User: The target is a cupin type-2 domain-containing protein from Mycoplasmopsis gallinarum: MKNLEVHNLHKIVKKISKNQEINYLVTKKDDFELELIFSNHAKTTWLTDKRYEYVFLIKGKAEIETENKQKIKLKSGDFFLIKPNLKHQVVKTSKKVIWIAIYHN

The starting binder is a nanobody, numbered sequentially along its chain: QVQLQESGGGLVQPGGSLRLSCIASGRTDIINVMGWFRQVPGKERTFVSGINLNGDGTYYVNSVKGRFTISRDRAKNTVYLQMNSLKPEDTAVYYCAAAKEINDWDYWGQGTQVTVSS

Here is the predicted structure of the unmutated complex.
């Protein structure tokens, strides 16, 4: 049966250990990737990707740093593009953070 | 009502690969997600990766993203964890788990040891 299946971002992952980040890969194609990211007081390593990455902060607060020492505080509703090969790090997040990441070539 | 049997653990050198398998049996119609946890002695079990049984969605903790791949064979009721670029930090007992949803894991296997050392 082919039906519309509705999901709620706030209900997919409700339990996240402190300092943890869970990546839910919704779909991945040759030229497109959609990912949900769930964080609790998380800090990442320095990250880079050869693709374009649009990042949307759906819930919570976060701070990121780029390789050029730019520090950016983010709140719910903010979004931005990470251009190919720009090194960046999530320095910290609040207790409950939901991100959407979209990658394309 | 759901039984899970892991296999594929072992000893491997850093940088090596292993593939874990988990066969589900019994009332498999009542579960919607399967996945893997790991446990180091003296510490809590921690989530590693999961897969939705009713779709294409997969989950990874950040520390294994890009190195581990979860997949399944629907016909065999089997879930796989392909572990590449293994590090000593990946040494643990790996448990297969199953649930109605990713947030509340109801069924567990007996565990399989993965050891990454020179």
């Amino acid at each position: 049966m082919k039906n519309l299946e509705v999901h709620n971002l706030h209900k997919i992952v409700k339990k996240i250990s402190k300092n943890q980040e869970i990546n839910y890969l919704v779909t991945k194609k040759d030229d497109f990737e959609l990912e949900l990211i769930f964080s609790n007081h998380a800090k990442t390593t320095w990250l880079t990707d050869k693709r374009y990455e649009y990042v949307f902060l759906i819930k919570g607060k976060a701070e990121i740093e780029t390789e050029n020492k730019q520090k950016i505080k983010l709140k719910s509703g903010d979004f931005f593009l990470i251009k190919p090969n720009l090194k960046h790090q999530v320095v910290k997040t609040s207790k409950k953070v939901i991100w959407i990441a979209i990658y394309h070539n | 009502q759901v039984q899970l049997q892991e296999s594929g653990g072992g000893l491997v050198q850093p940088g090596g690969s292993l593939r874990l398998s988990c066969i589900a049996s019994g009332r498999t119609d009542i579960i919607n997600v399967m996945g893997w946890f790991r446990q180091v002695p003296g510490k809590e079990r921690t989530f590693v990766s999961g897969i939705n049984l009713n779709g294409d969605g997969t989950y990874y903790v950040n520390s294994v993203k890009g190195r581990f791949t979860i997949s399944r064979d629907r016909a065999k009721n089997t879930v796989y964890l392909q572990m590449n670029s293994l590090k000593p930090e990946d040494t643990a007992v790996y448990y297969c788990a199953a649930a109605k949803e990713i947030n509340d894991w109801d069924y567990w296997g007996q565990g399989t040891q993965v050891t990454v050392s020179s």

Where does it sit?

Expert: Mainly along the target's strand from E21 to V26 and the nearby stretch from I12 to K14. Binder T58, Y60 and N62 form backbone hydrogen bonds with target L25, N23 and E21, while binder Y59 rests against target I12, V13, I22 and Y24. All structures and effects here come from a prediction model's assessment of the interface, not from measurement.

User: In what direction, if any, would the binder substitutions I31→L in CDR1 and D56→F in CDR2 move binding?

Expert: Sharply downward, by prediction. I31 has no lasting target contact, and D56 only grazes target L25. The mutant cannot be placed reliably, so contacts offer no explanation.

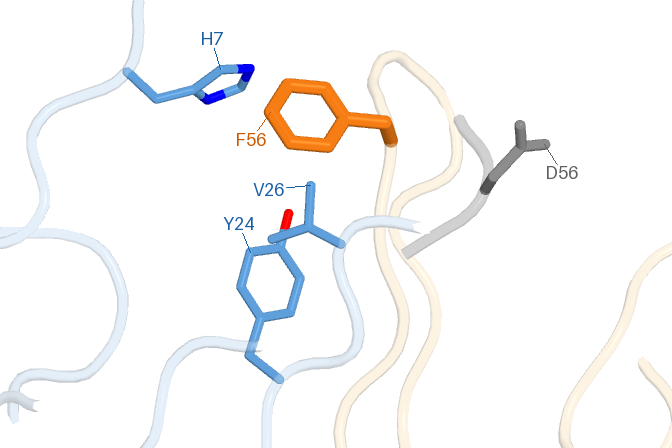
D56→F near target H7, Y24 and V26, with the old side chain gray, the new one orange and target residues blue. In every panel, a dashed line is a polar contact in that particular model; the text follows the consensus of the predictions, so the two can differ.

User: After D56→F with W105→L in CDR3, how well does it bind?

Expert: Probably far less well. W105 lies off the interface, so it may support the nanobody's own structure, but the pose is too uncertain to separate the two substitutions.

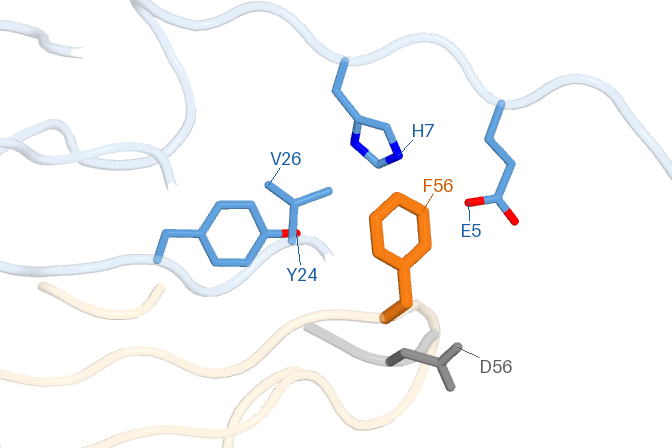
D56→F with target E5, H7, Y24 and V26.

User: Is binding lower or higher after E101→I and I102→T in CDR3?

Expert: Much lower in the prediction, with no dependable pose. Isoleucine cannot keep E101's salt bridge to target K14, and threonine offers target V13 less nonpolar surface than I102 does.

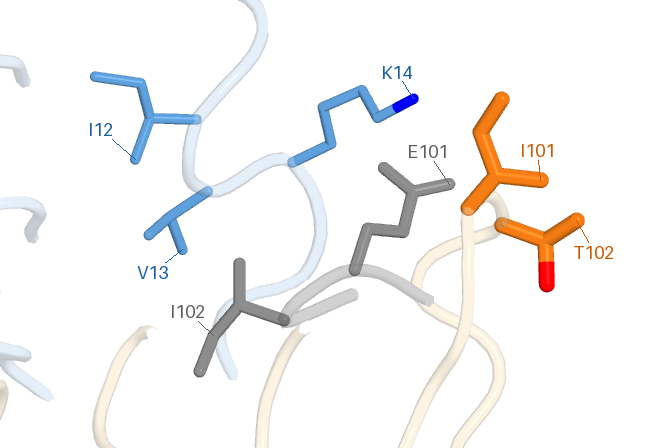
E101→I and I102→T, laid onto the earlier pose, with target I12, V13 and K14.

User: Is binding enhanced by D56→S and G57→R?

Expert: No, it is predicted to be greatly diminished. G57 skims target Y24, L25 and V26, where arginine may lack room, though the mutant's position is unresolved.

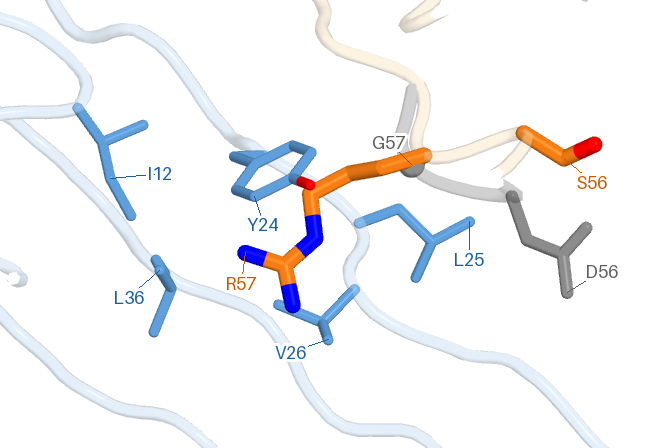
D56→S and G57→R, laid onto the earlier pose, with target Y24, L25 and V26.

User: Which way would I31→L, D56→F and E101→S move binding?

Expert: Upward, in the model, and this becomes the working design. F56 lays its ring against target H7 and V26, and its backbone hydrogen-bonds to target Y24. Neither L31 nor S101 holds a contact, so the salt bridge to target K14 is dispensable here. Only E101→S separates this from the first mutant, so it makes the difference in this background, for reasons the contacts do not reveal.

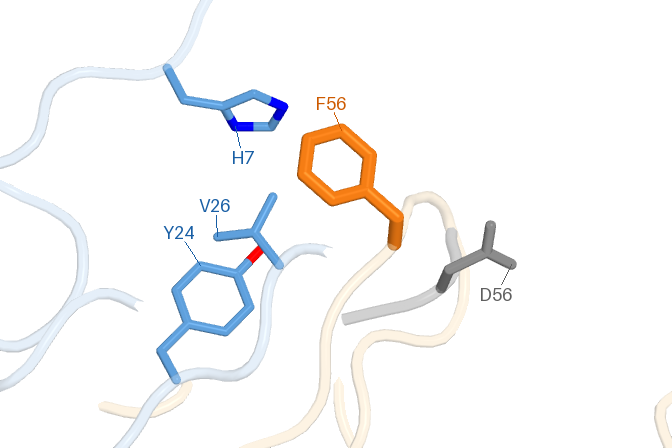
D56→F beside target H7, Y24 and V26.

User: How well does it bind after G57→D, Y59→R and N103→Y?

Expert: Probably far less well, and no clear pose emerges. Charges enter at tightly placed G57 and at Y59, which covers a largely nonpolar patch. CDR3 also loses the N103 amide, which hydrogen-bonds to the target backbone at I12, K14 and K15. Any of these could matter.

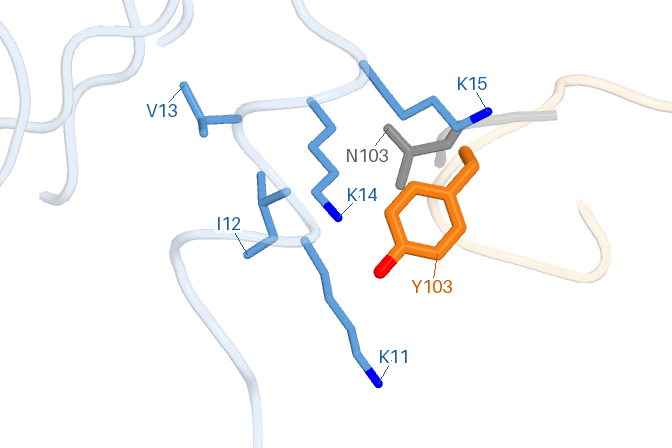
N103→Y with target K11 through K15.

User: Is binding lower or higher after F56→T, G57→V and T58→V?

Expert: Predicted binding is far lower, and the placement is unreliable. The ring against target H7 and V26 is gone, and consecutive branched side chains might disturb the backbone pairing of T58 with target L25.

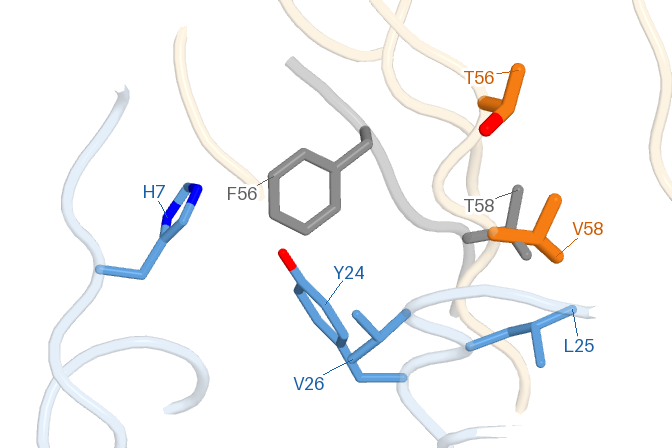
F56→T and T58→V with target H7, Y24, L25 and V26.

User: Do N52→D and N54→S in CDR2 enhance binding?

Expert: Yes, the prediction improves, and both join the working design. D52 keeps the hydrogen bond to target Y24 and now also presses against it; a carboxylate is a good acceptor for a tyrosine hydroxyl. S54, like N54, only brushes target E5. F56 trades its backbone bond to target Y24 for packing. The gain may come from a snugger fit around that tyrosine, but neither substitution is tested alone.

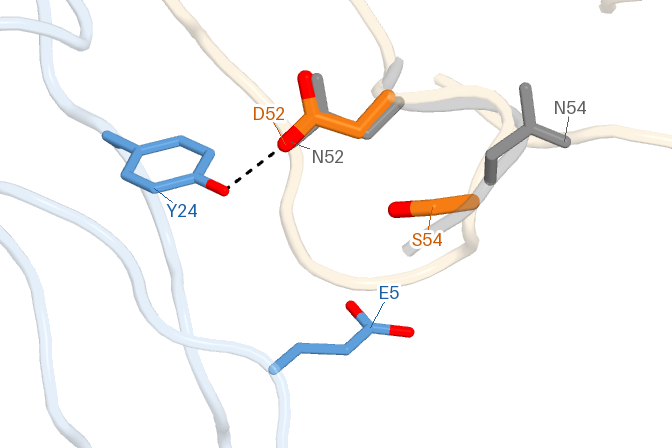
N52→D and N54→S with target E5 and Y24.

User: Where would T58→F and Y59→R take binding?

Expert: Steeply downward, by prediction, with no trustworthy pose. Arginine is a poor chemical match for target I12, V13 and I22 beneath Y59, and a bulky ring at 58 could upset the strand pairing.

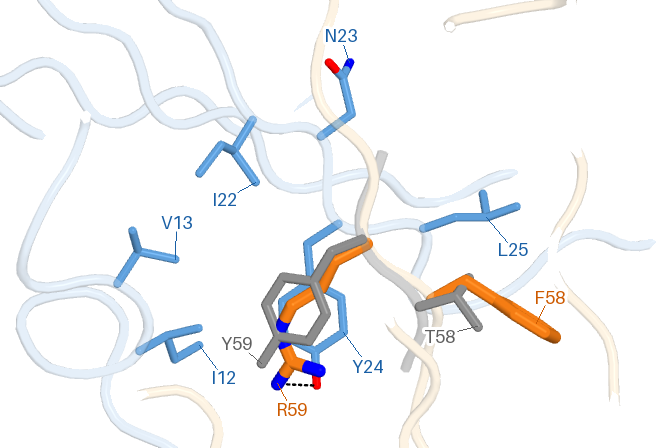
T58→F and Y59→R with target I12, V13 and I22 through L25.

User: After G57→A, Y59→F and I102→V, how well does it bind?

Expert: Probably far less well, although each change is small. Position 57 gains a methyl beside target Y24 and L25, 59 loses a hydroxyl, and 102 shortens beside target V13. Without a settled pose, the cause stays open.

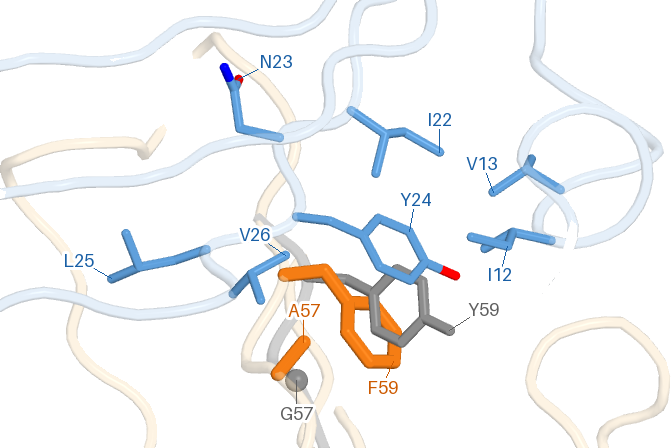
G57→A and Y59→F with target I12, V13 and I22 through V26.

User: Is binding lower or higher after D52→M and T58→I?

Expert: Much lower, as modelled. M52 loses the hydrogen bond to target Y24 and hardly reaches it, while I58 keeps the backbone bond to target L25. F56 stops packing against target H7 and Y24. New hydrogen bonds, including binder Y60 to target E35, apparently do not compensate.

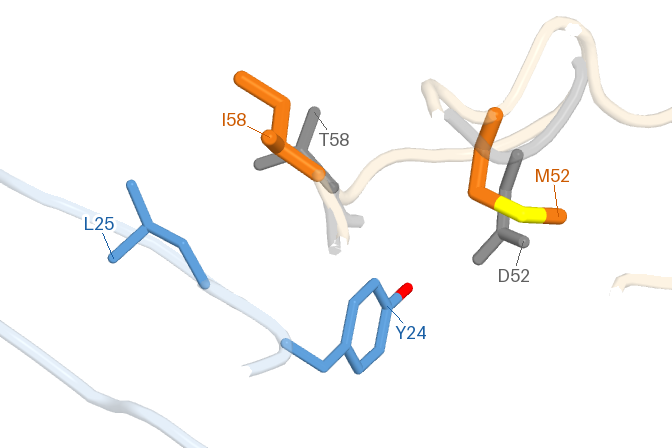
D52→M and T58→I with target Y24 and L25.

User: Is binding enhanced by D52→G, G57→N and T58→K?

Expert: No, it is expected to fall sharply. Glycine leaves no side chain to bond with target Y24, and the other two alter the segment running along target L25. The model cannot place this mutant with confidence.

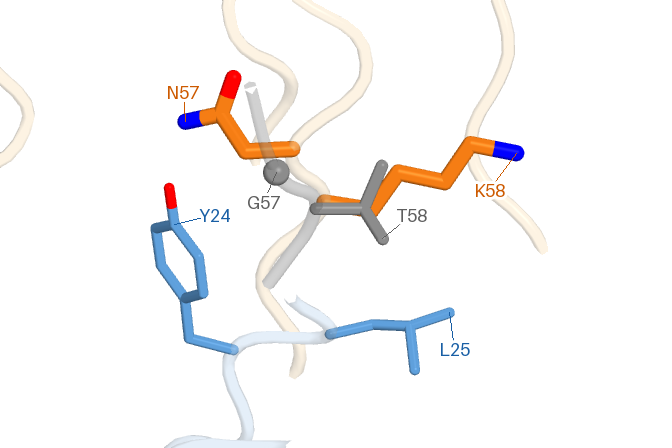
G57→N and T58→K with target Y24 and L25.

User: In what direction would D52→E and F56→Y move binding?

Expert: Far downward, in the prediction. E52 keeps both kinds of contact with target Y24, but Y56 leaves target H7, Y24 and V26 and merely grazes target L25. The added hydroxyl may not fit where the plain ring sits.

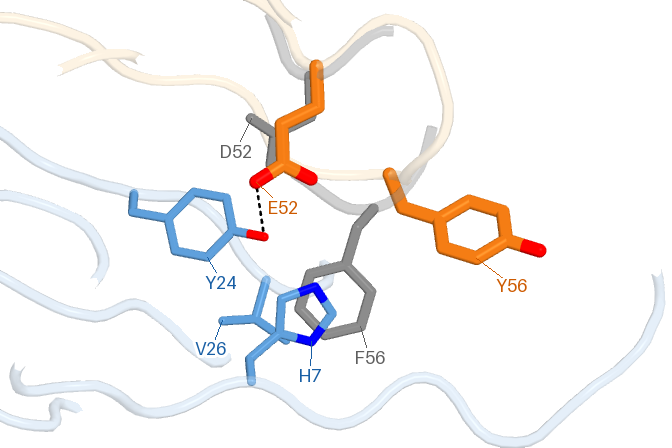
D52→E and F56→Y with target H7, Y24 and V26.

User: How well does it bind after F56→D and N103→D?

Expert: Probably far less well. D56 makes no lasting contact. D103 stays against target V13, K14 and K15 but loses the bond to target I12's backbone, plausibly because aspartate lacks asparagine's donor group. A new salt bridge from binder D104 to target K15 does not make up the loss.

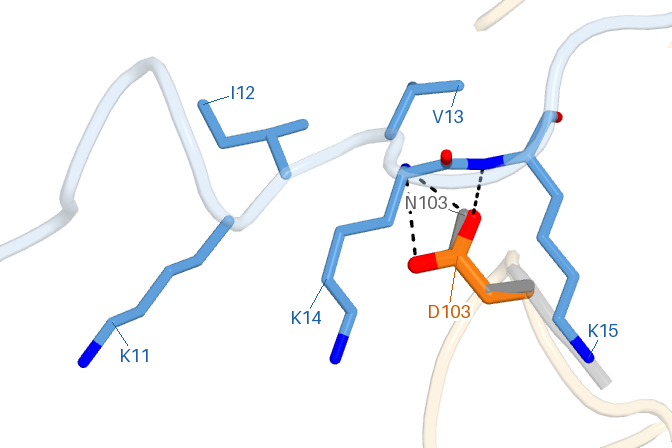
N103→D with target K11 through K15.

User: Is binding lower or higher after F56→T and Y59→F?

Expert: Much lower, by computation. F59 keeps all of the tyrosine's packing partners, whereas T56 only skims target L25 and V26, and D52 stops packing against target Y24. That points toward position 56, without clearing the lost hydroxyl at 59.

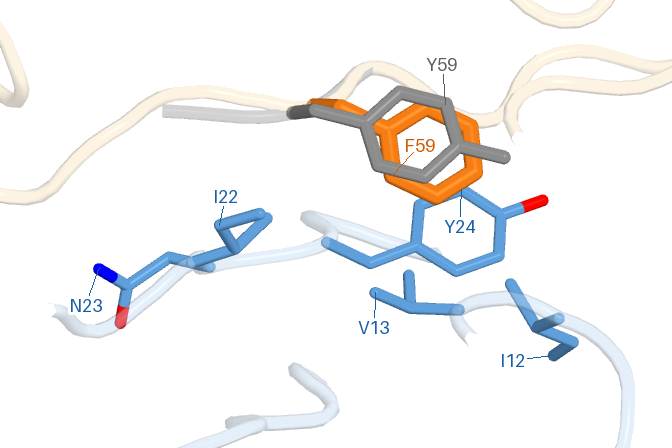
Y59→F with target I12, V13, I22, N23 and Y24.

User: Do D52→G and I102→Y enhance binding?

Expert: No, predicted binding is greatly diminished, and the pose is uncertain. The side-chain bond to target Y24 is removed again, so this says little about a ring beside target V13.

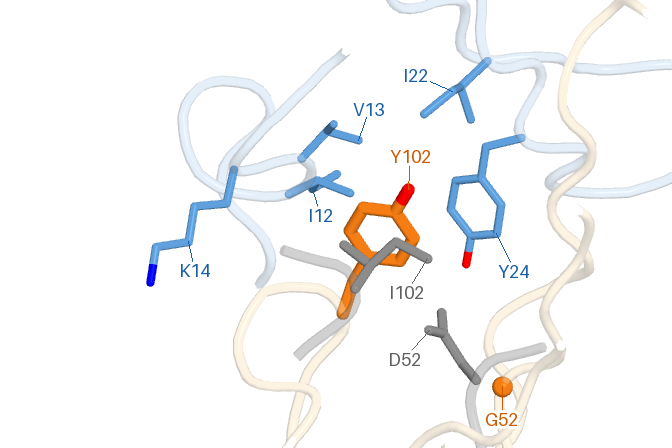
D52→G and I102→Y with target I12, V13, K14, I22 and Y24.

User: Which way would D52→E and F56→D move binding?

Expert: Downward, in the model. E52 still holds target Y24, while D56 gives up the ring's packing and just brushes target L25. The drop is smaller than with E52 and Y56, suggesting that a misfitting ring can cost more than no ring.

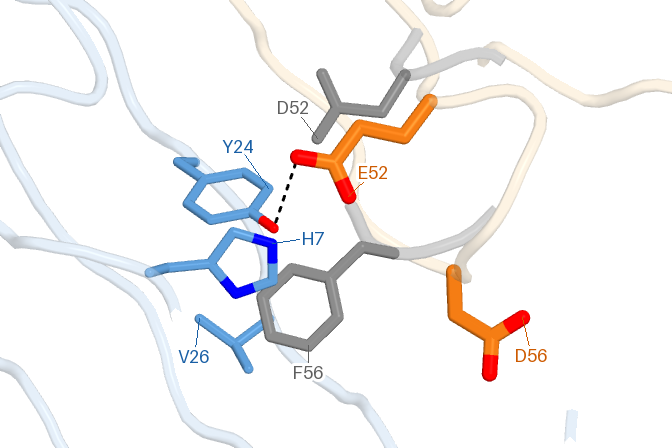
D52→E and F56→D with target H7, Y24 and V26.

User: After A99→G and I102→F in CDR3, how well does it bind?

Expert: Probably better than before, and both enter the working design. F102 keeps the contact with target V13 and extends to target I22, which binder V61 now also touches. N103 loses its contacts with target V13 and K15. Position 99 stays off the interface. Fuller nonpolar coverage is a plausible cause, though glycine may also help the loop adjust.

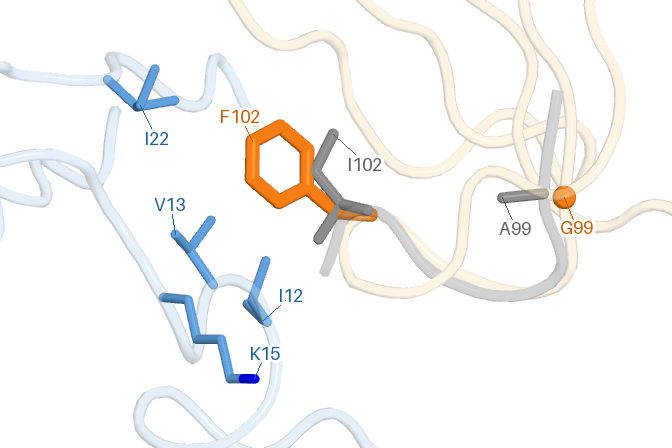
A99→G and I102→F with target I12, V13, K15 and I22.

User: Which design is best overall?

Expert: That last mutant, carrying I31→L, N52→D, N54→S, D56→F, A99→G, E101→S and I102→F. Its interface is confidently modelled, and its predicted binding is far better than the starting binder's.

Its sequence is: QVQLQESGGGLVQPGGSLRLSCIASGRTDILNVMGWFRQVPGKERTFVSGIDLSGFGTYYVNSVKGRFTISRDRAKNTVYLQMNSLKPEDTAVYYCAAGKSFNDWDYWGQGTQVTVSS

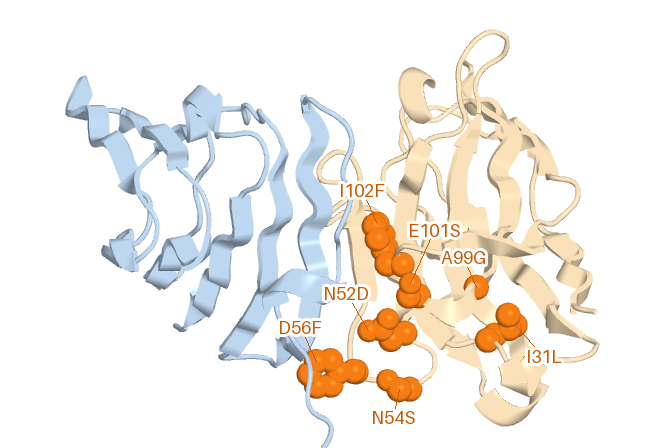
The final complex, with the target pale blue, the binder pale orange and side chains that differ from the start as orange spheres.

User: What does this target want from a binder?

Expert: The predictions favor backbone pairing through binder T58, Y60 and N62, with K65 forming a salt bridge to target E35. They favor rings over the target's nonpolar surfaces: Y59 on I12, V13, I22 and Y24, F102 on V13 and I22, and F56 on H7, Y24 and V26, though F56 appears in an improved design only alongside S101. Binder F47 and V61 add cover on target I22. Position 52 suits a short hydrogen-bond acceptor for target Y24, and N103 supplies an amide for the backbone of target K14.

They disfavor replacing F56 with tyrosine or a small polar residue, and stripping the polar group from 52. Every mutant altering G57, T58, Y59 or N103 also fares far worse, but always with other substitutions present, so keeping those four is a precaution rather than an established requirement.